The target is a fungal DNA-directed RNA polymerase subunit.

Target sequence: MFFLKDLSLNLTLHPSFFGPQMDQYLREKLLSDVEGTCTGQFGYIVCVLDSMNIDVGKGRIIPSTGMAEFEVKYRAVVWKPFKGEVVDAVVTTVNKMGFFADVGPLSVFVSTHLIPSDMKFNPSANPPAYVSPDENIEKGSRVRLKIVGTRTDVNEIYAIGSIKEDYLGPSPM

Starting binder: SALARLFRLVRRKRRKRRRFAKEMEEIVEGGEGNDPETDRRLQRVLRKMERLRRREKRKLMAALAALQ

Every structure and effect described here is computed, and no binding was measured.

## Round 1: positions 3 and 7

Problem: How do p.Leu3Phe and p.Phe7Trp, in the binder's first helix, affect binding?

Solution: Computed binding goes up, and both join the running best. Phe3 keeps leucine's contacts with target Phe2, Trp79, Val103 and Gly104. Trp7 retains target Tyr44, Val46, Trp79 and Pro105, adding Gly104. Larger rings plausibly fill this hydrophobic patch better, though neither earns separate credit.

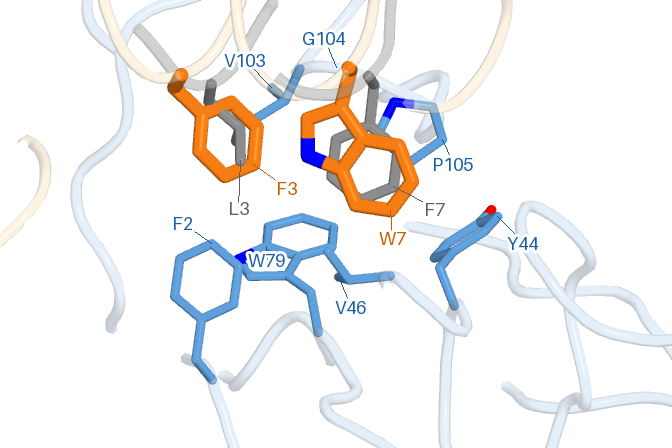
p.Leu3Phe and p.Phe7Trp near target Phe2, Tyr44 and Trp79, with old side chains gray, new ones orange and target residues blue. Dashes in these pictures mark polar contacts in a single prediction; the text follows the consensus of the predictions, so the two can differ.

## Round 2: positions 3 and 28

Problem: What follows from p.Phe3Glu and p.Val28Ser in the first helix?

Solution: A far weaker binder is expected, so both are discarded. No reliable complex emerges. Glutamate would bring charge into Phe3's hydrophobic site, while serine would thin Val28's contact with target His14 and Phe17. Either could be responsible.

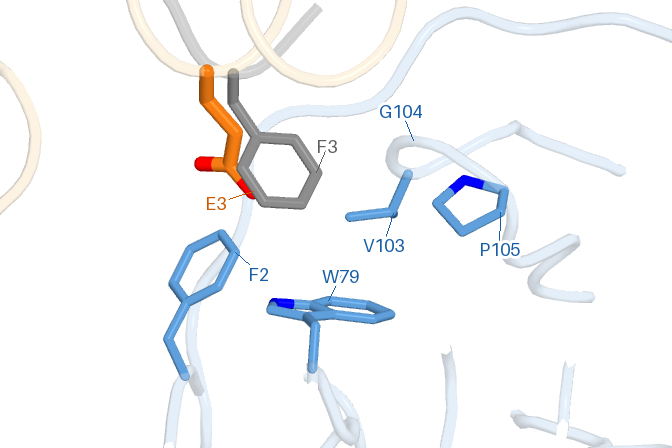
p.Phe3Glu near target Phe2, Trp79 and Val103.

## Round 3: position 60

Problem: What does p.Leu60Ile do in the second helix?

Solution: It raises computed binding and enters the running best. Leucine touches target Val46 and Cys47, isoleucine only Cys47. Its branching may fit better, but the contacts do not explain the gain.

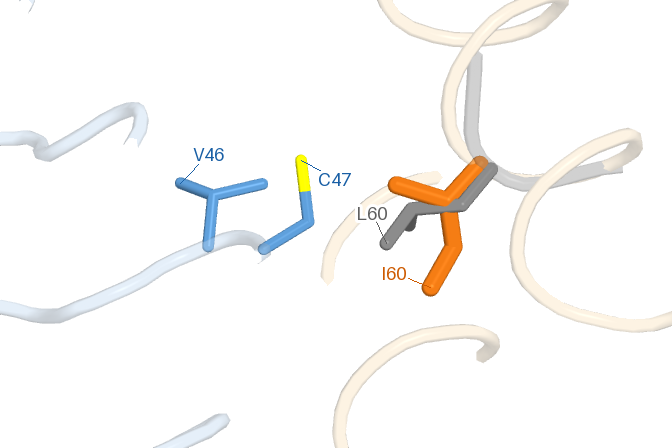
p.Leu60Ile beside target Val46 and Cys47.

## Round 4: positions 3 and 7

Problem: With Ile60 present, how do p.Phe3Leu and p.Trp7Phe fare?

Solution: Computed binding goes down, so Phe3 and Trp7 stay. Leu3 loses target Val103, and Phe7 loses target Gly104, again suggesting that the larger pair covers this patch better.

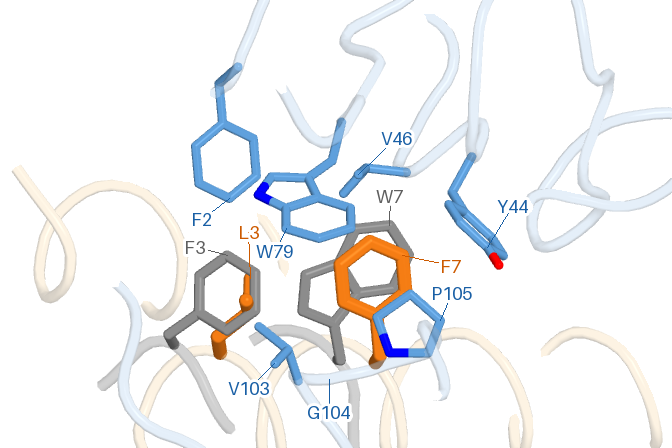
p.Phe3Leu and p.Trp7Phe near target Trp79, Val103 and Gly104.

## Round 5: positions 49 and 60

Problem: How does the second helix respond to p.Met49Tyr and p.Ile60Val?

Solution: The variant is expected to be a weaker binder and is dropped. Tyr49 only grazes target Glu28, which methionine lies against, while Val60 still meets target Cys47. Binder Arg14 also loses its hydrogen bond to target Glu35's backbone. New contacts from binder Phe20 and Leu46 apparently cannot compensate.

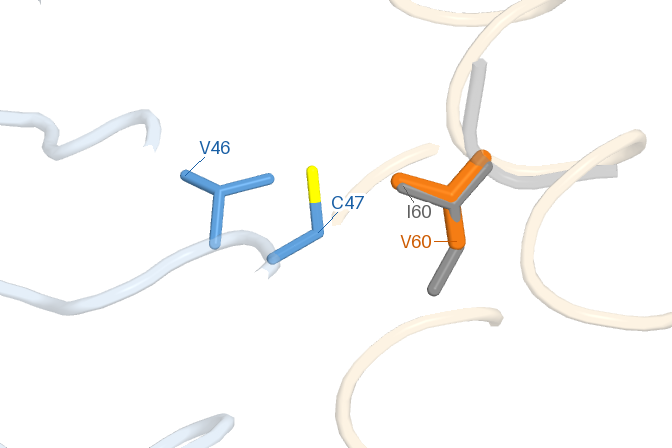
p.Ile60Val beside target Val46 and Cys47.

## Round 6: positions 6 and 67

Problem: What happens with p.Leu6Ala and p.Leu67Met, near opposite ends of the binder chain?

Solution: Computed binding falls, and neither is kept. Ala6 gives up leucine's contacts with target Phe2 and Val46, whereas Met67 still reaches Phe2. Neighboring contacts shift, with binder Trp7 losing target Trp79. A gap at position 6 is a plausible cause, though untested alone.

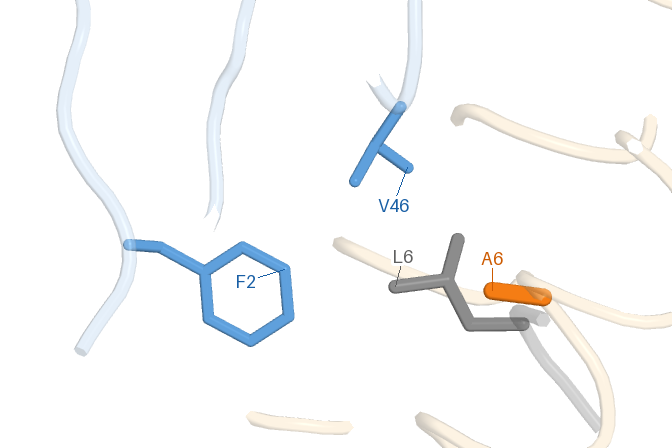
p.Leu6Ala near target Phe2 and Val46.

## Round 7: positions 47 and 50

Problem: What comes of p.Arg47Lys and p.Glu50Thr in the second helix?

Solution: Computed binding is about the same, and the running best stands. Lys47 loses arginine's marginal contact with target Gln24. Thr50 preserves glutamate's hydrogen bond to Gln24 and adds one to target Glu28, without evident net benefit.

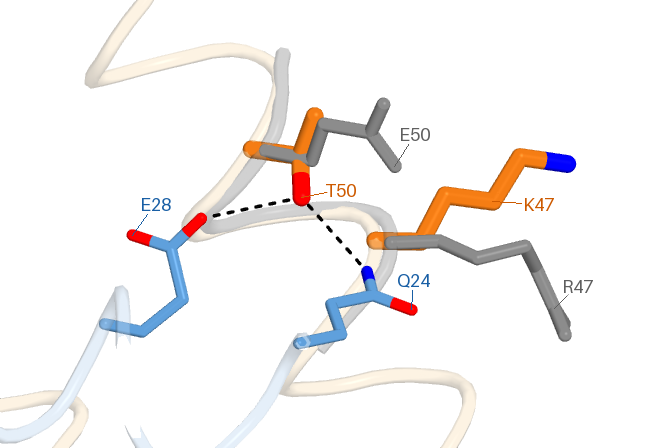
p.Arg47Lys and p.Glu50Thr near target Gln24 and Glu28.

## Round 8: positions 24 and 42

Problem: How do p.Met24Val and p.Leu42Met, in the first and second helices respectively, perform?

Solution: A weaker binder is expected, so both are set aside. Position 24 still touches target Phe17 and Tyr25, and position 42 still touches Phe17, although binder Arg17 loses target Ser32. Shorter valine may fit less snugly, but the contacts leave the cause unclear.

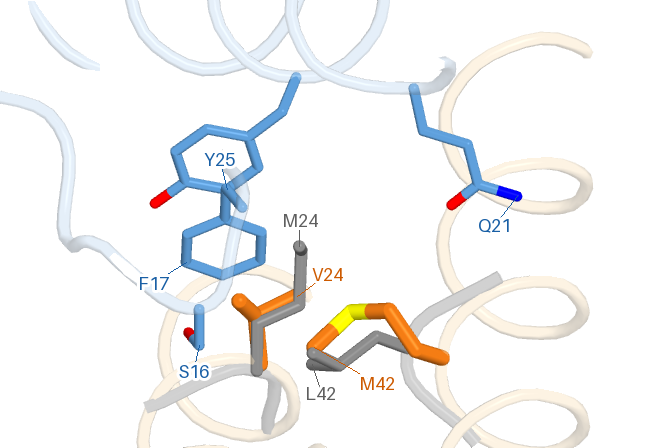
p.Met24Val and p.Leu42Met near target Phe17 and Tyr25.

## Round 9: position 17

Problem: What is the effect of p.Arg17Ala, midway along the first helix?

Solution: Computed binding rises, and Ala17 joins the running best. Arginine forms salt bridges with target Glu28 and Glu35 and touches Leu31 and Ser32; alanine keeps only Ser32. Lost contacts do not explain a gain, but alanine favors helices and may relieve crowding among the binder's positive charges.

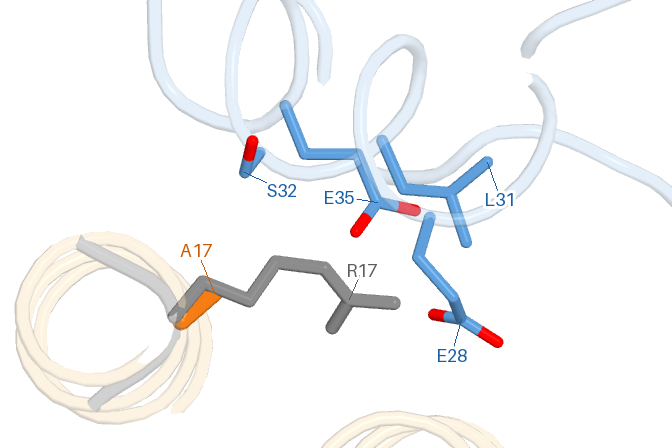
p.Arg17Ala near target Glu28, Leu31, Ser32 and Glu35.

## Round 10: positions 14 and 47

Problem: How does the binder fare with p.Arg14Ala in the first helix and p.Arg47Gln in the second?

Solution: It is expected to be weaker, and both arginines stay. Arg14 hydrogen-bonds to the backbone of target Ser32 and Glu35 and lies against Gly36 and Thr37; alanine merely brushes Glu35. Gln47 loses only a faint contact with target Gln24, making position 14 the likelier cause, despite a new salt bridge between binder Glu25 and target Lys29.

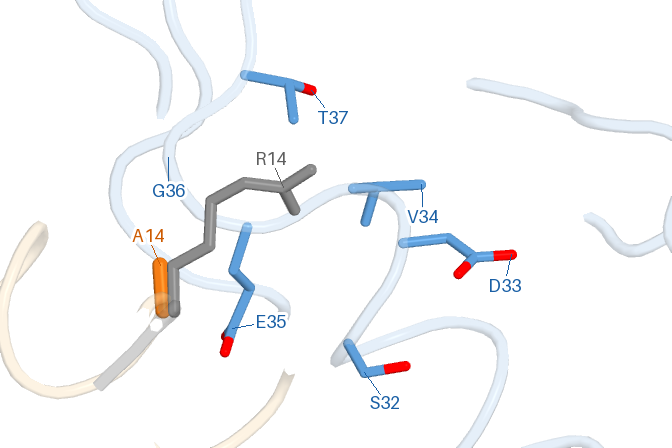
p.Arg14Ala near target Ser32, Glu35, Gly36 and Thr37.

## Round 11: positions 13 and 43

Problem: What do p.Lys13Arg in the first helix and p.Gln43Glu in the second do?

Solution: Computed binding goes down, and neither carries forward. Arg13 preserves the salt bridge to target Glu35 and nestles against it, while Glu43 keeps glutamine's contact with target Gln21. These contacts do not account for the decline.

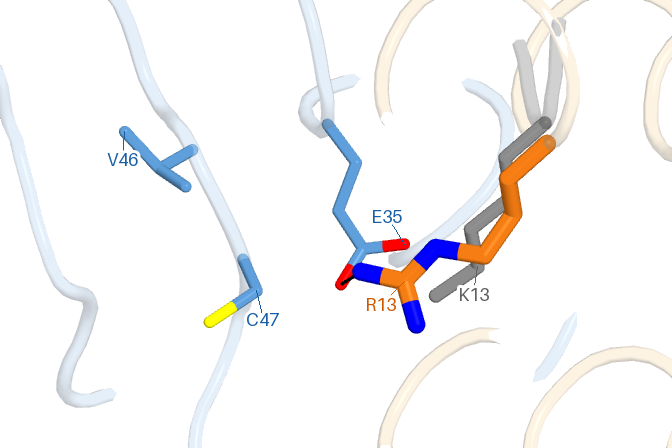
p.Lys13Arg near target Glu35, Val46 and Cys47.

## Round 12: positions 6 and 11

Problem: How does the first helix respond to p.Leu6Gln and p.Arg11Tyr?

Solution: Computed binding drops sharply, and both are discarded. The binder has no dependable predicted placement. Polar glutamine probably suits target Phe2 and Val46 poorly, consistent with round 6. However, tyrosine might also disrupt the spot where Arg11 skims target Gly104 and Pro105.

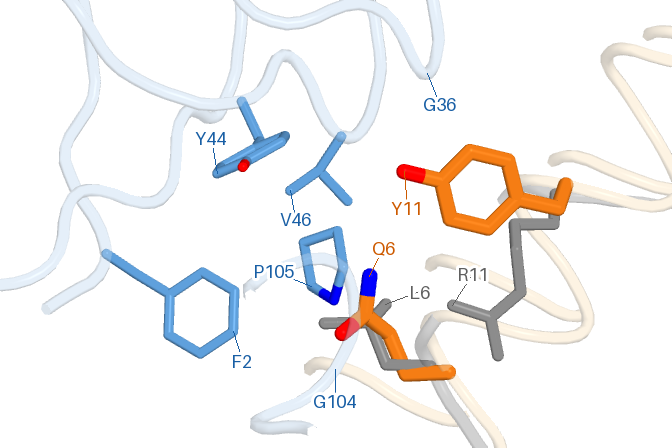
p.Leu6Gln and p.Arg11Tyr near target Phe2, Val46, Gly104 and Pro105.

## Round 13: position 14

Problem: What does p.Arg14Tyr do on its own?

Solution: A weaker binder is expected, so Arg14 remains. Tyrosine keeps only target Thr37, losing Gly36 and the backbone hydrogen bonds to Ser32 and Glu35. With round 10, this suggests that arginine's reach and hydrogen-bond donors matter more than bulk.

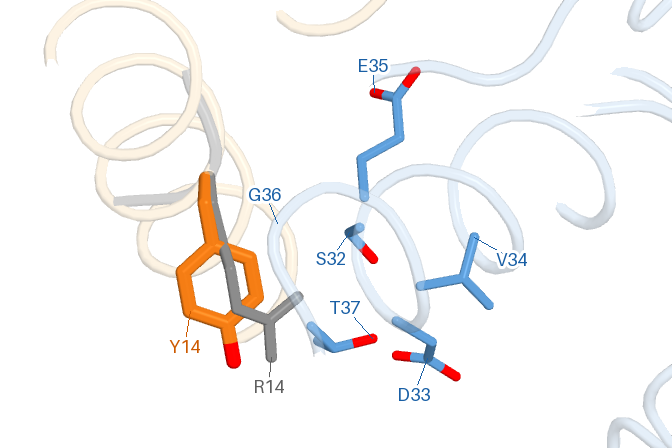
p.Arg14Tyr near target Ser32, Glu35, Gly36 and Thr37.

## Round 14: position 13

Problem: How does p.Lys13Asn affect binding?

Solution: Computed binding is essentially unchanged, and Lys13 is retained. A hydrogen bond replaces the salt bridge to target Glu35, suggesting that a neutral polar partner suffices.

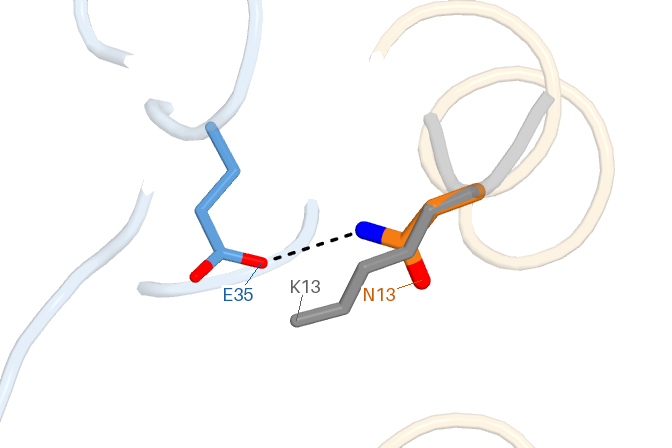
p.Lys13Asn beside target Glu35.

## Round 15: positions 34 and 42

Problem: What follows from p.Asn34Ser in the binder's loop and p.Leu42Gln in its second helix?

Solution: The variant is expected to be a stronger binder and becomes the running best. Ser34 loses asparagine's slight contact with target Ser16, while Gln42, like leucine, rests against target Phe17. Binder Leu46 gains contact with target Gln24 and binder Arg53 with target Glu28, although binder Arg14 loses target Thr37. The second helix may settle better, but neither substitution is isolated.

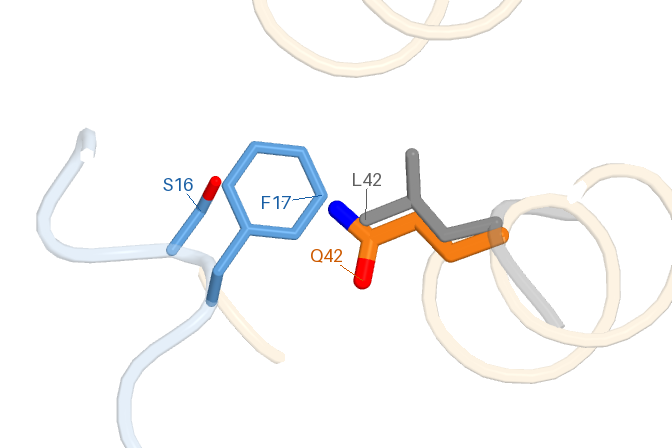
p.Leu42Gln beside target Ser16 and Phe17.

## What the predictions favor

The best design overall combines p.Leu3Phe, p.Phe7Trp, p.Arg17Ala, p.Asn34Ser, p.Leu42Gln and p.Leu60Ile. It is expected to be a far stronger binder than the starting design.

Final binder: SAFARLWRLVRRKRRKARRFAKEMEEIVEGGEGSDPETDRRQQRVLRKMERLRRREKRKIMAALAALQ

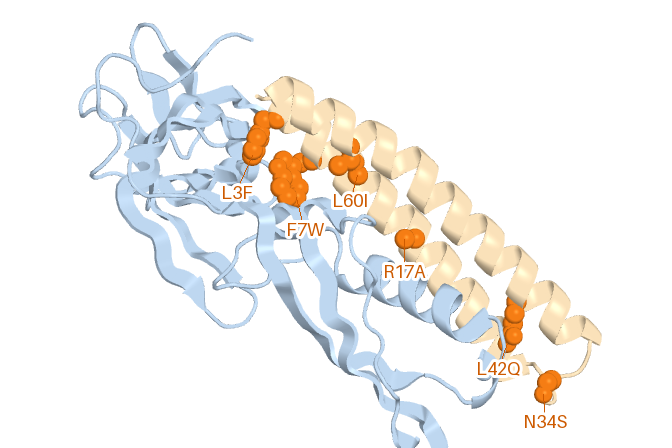
The final complex, with the target pale blue, the binder pale orange and side chains that differ from the start as orange spheres.

The predictions favor large aromatics at binder positions 3 and 7, with leucine at 6, covering the hydrophobic patch around target Phe2, Val46 and Trp79. Binder Val10, Leu64 and Leu67 extend that cover, and isoleucine suits position 60 beside target Cys47.

Around target Ser32 and Glu35, they favor binder Arg14 for backbone hydrogen bonds, a polar partner such as lysine or asparagine at 13, and small alanine at 17. Binder Met24 and Val28 cover target Phe17, where glutamine is accommodated at 42. Binder Leu46, Met49 and Arg53 meet target Glu28, while binder Arg53 and Lys57 form salt bridges with target Asp50.

The results argue against small or polar side chains at the hydrophobic patch, though that evidence comes from paired substitutions. They also argue against replacing binder Arg14, or assuming that every salt bridge improves computed binding.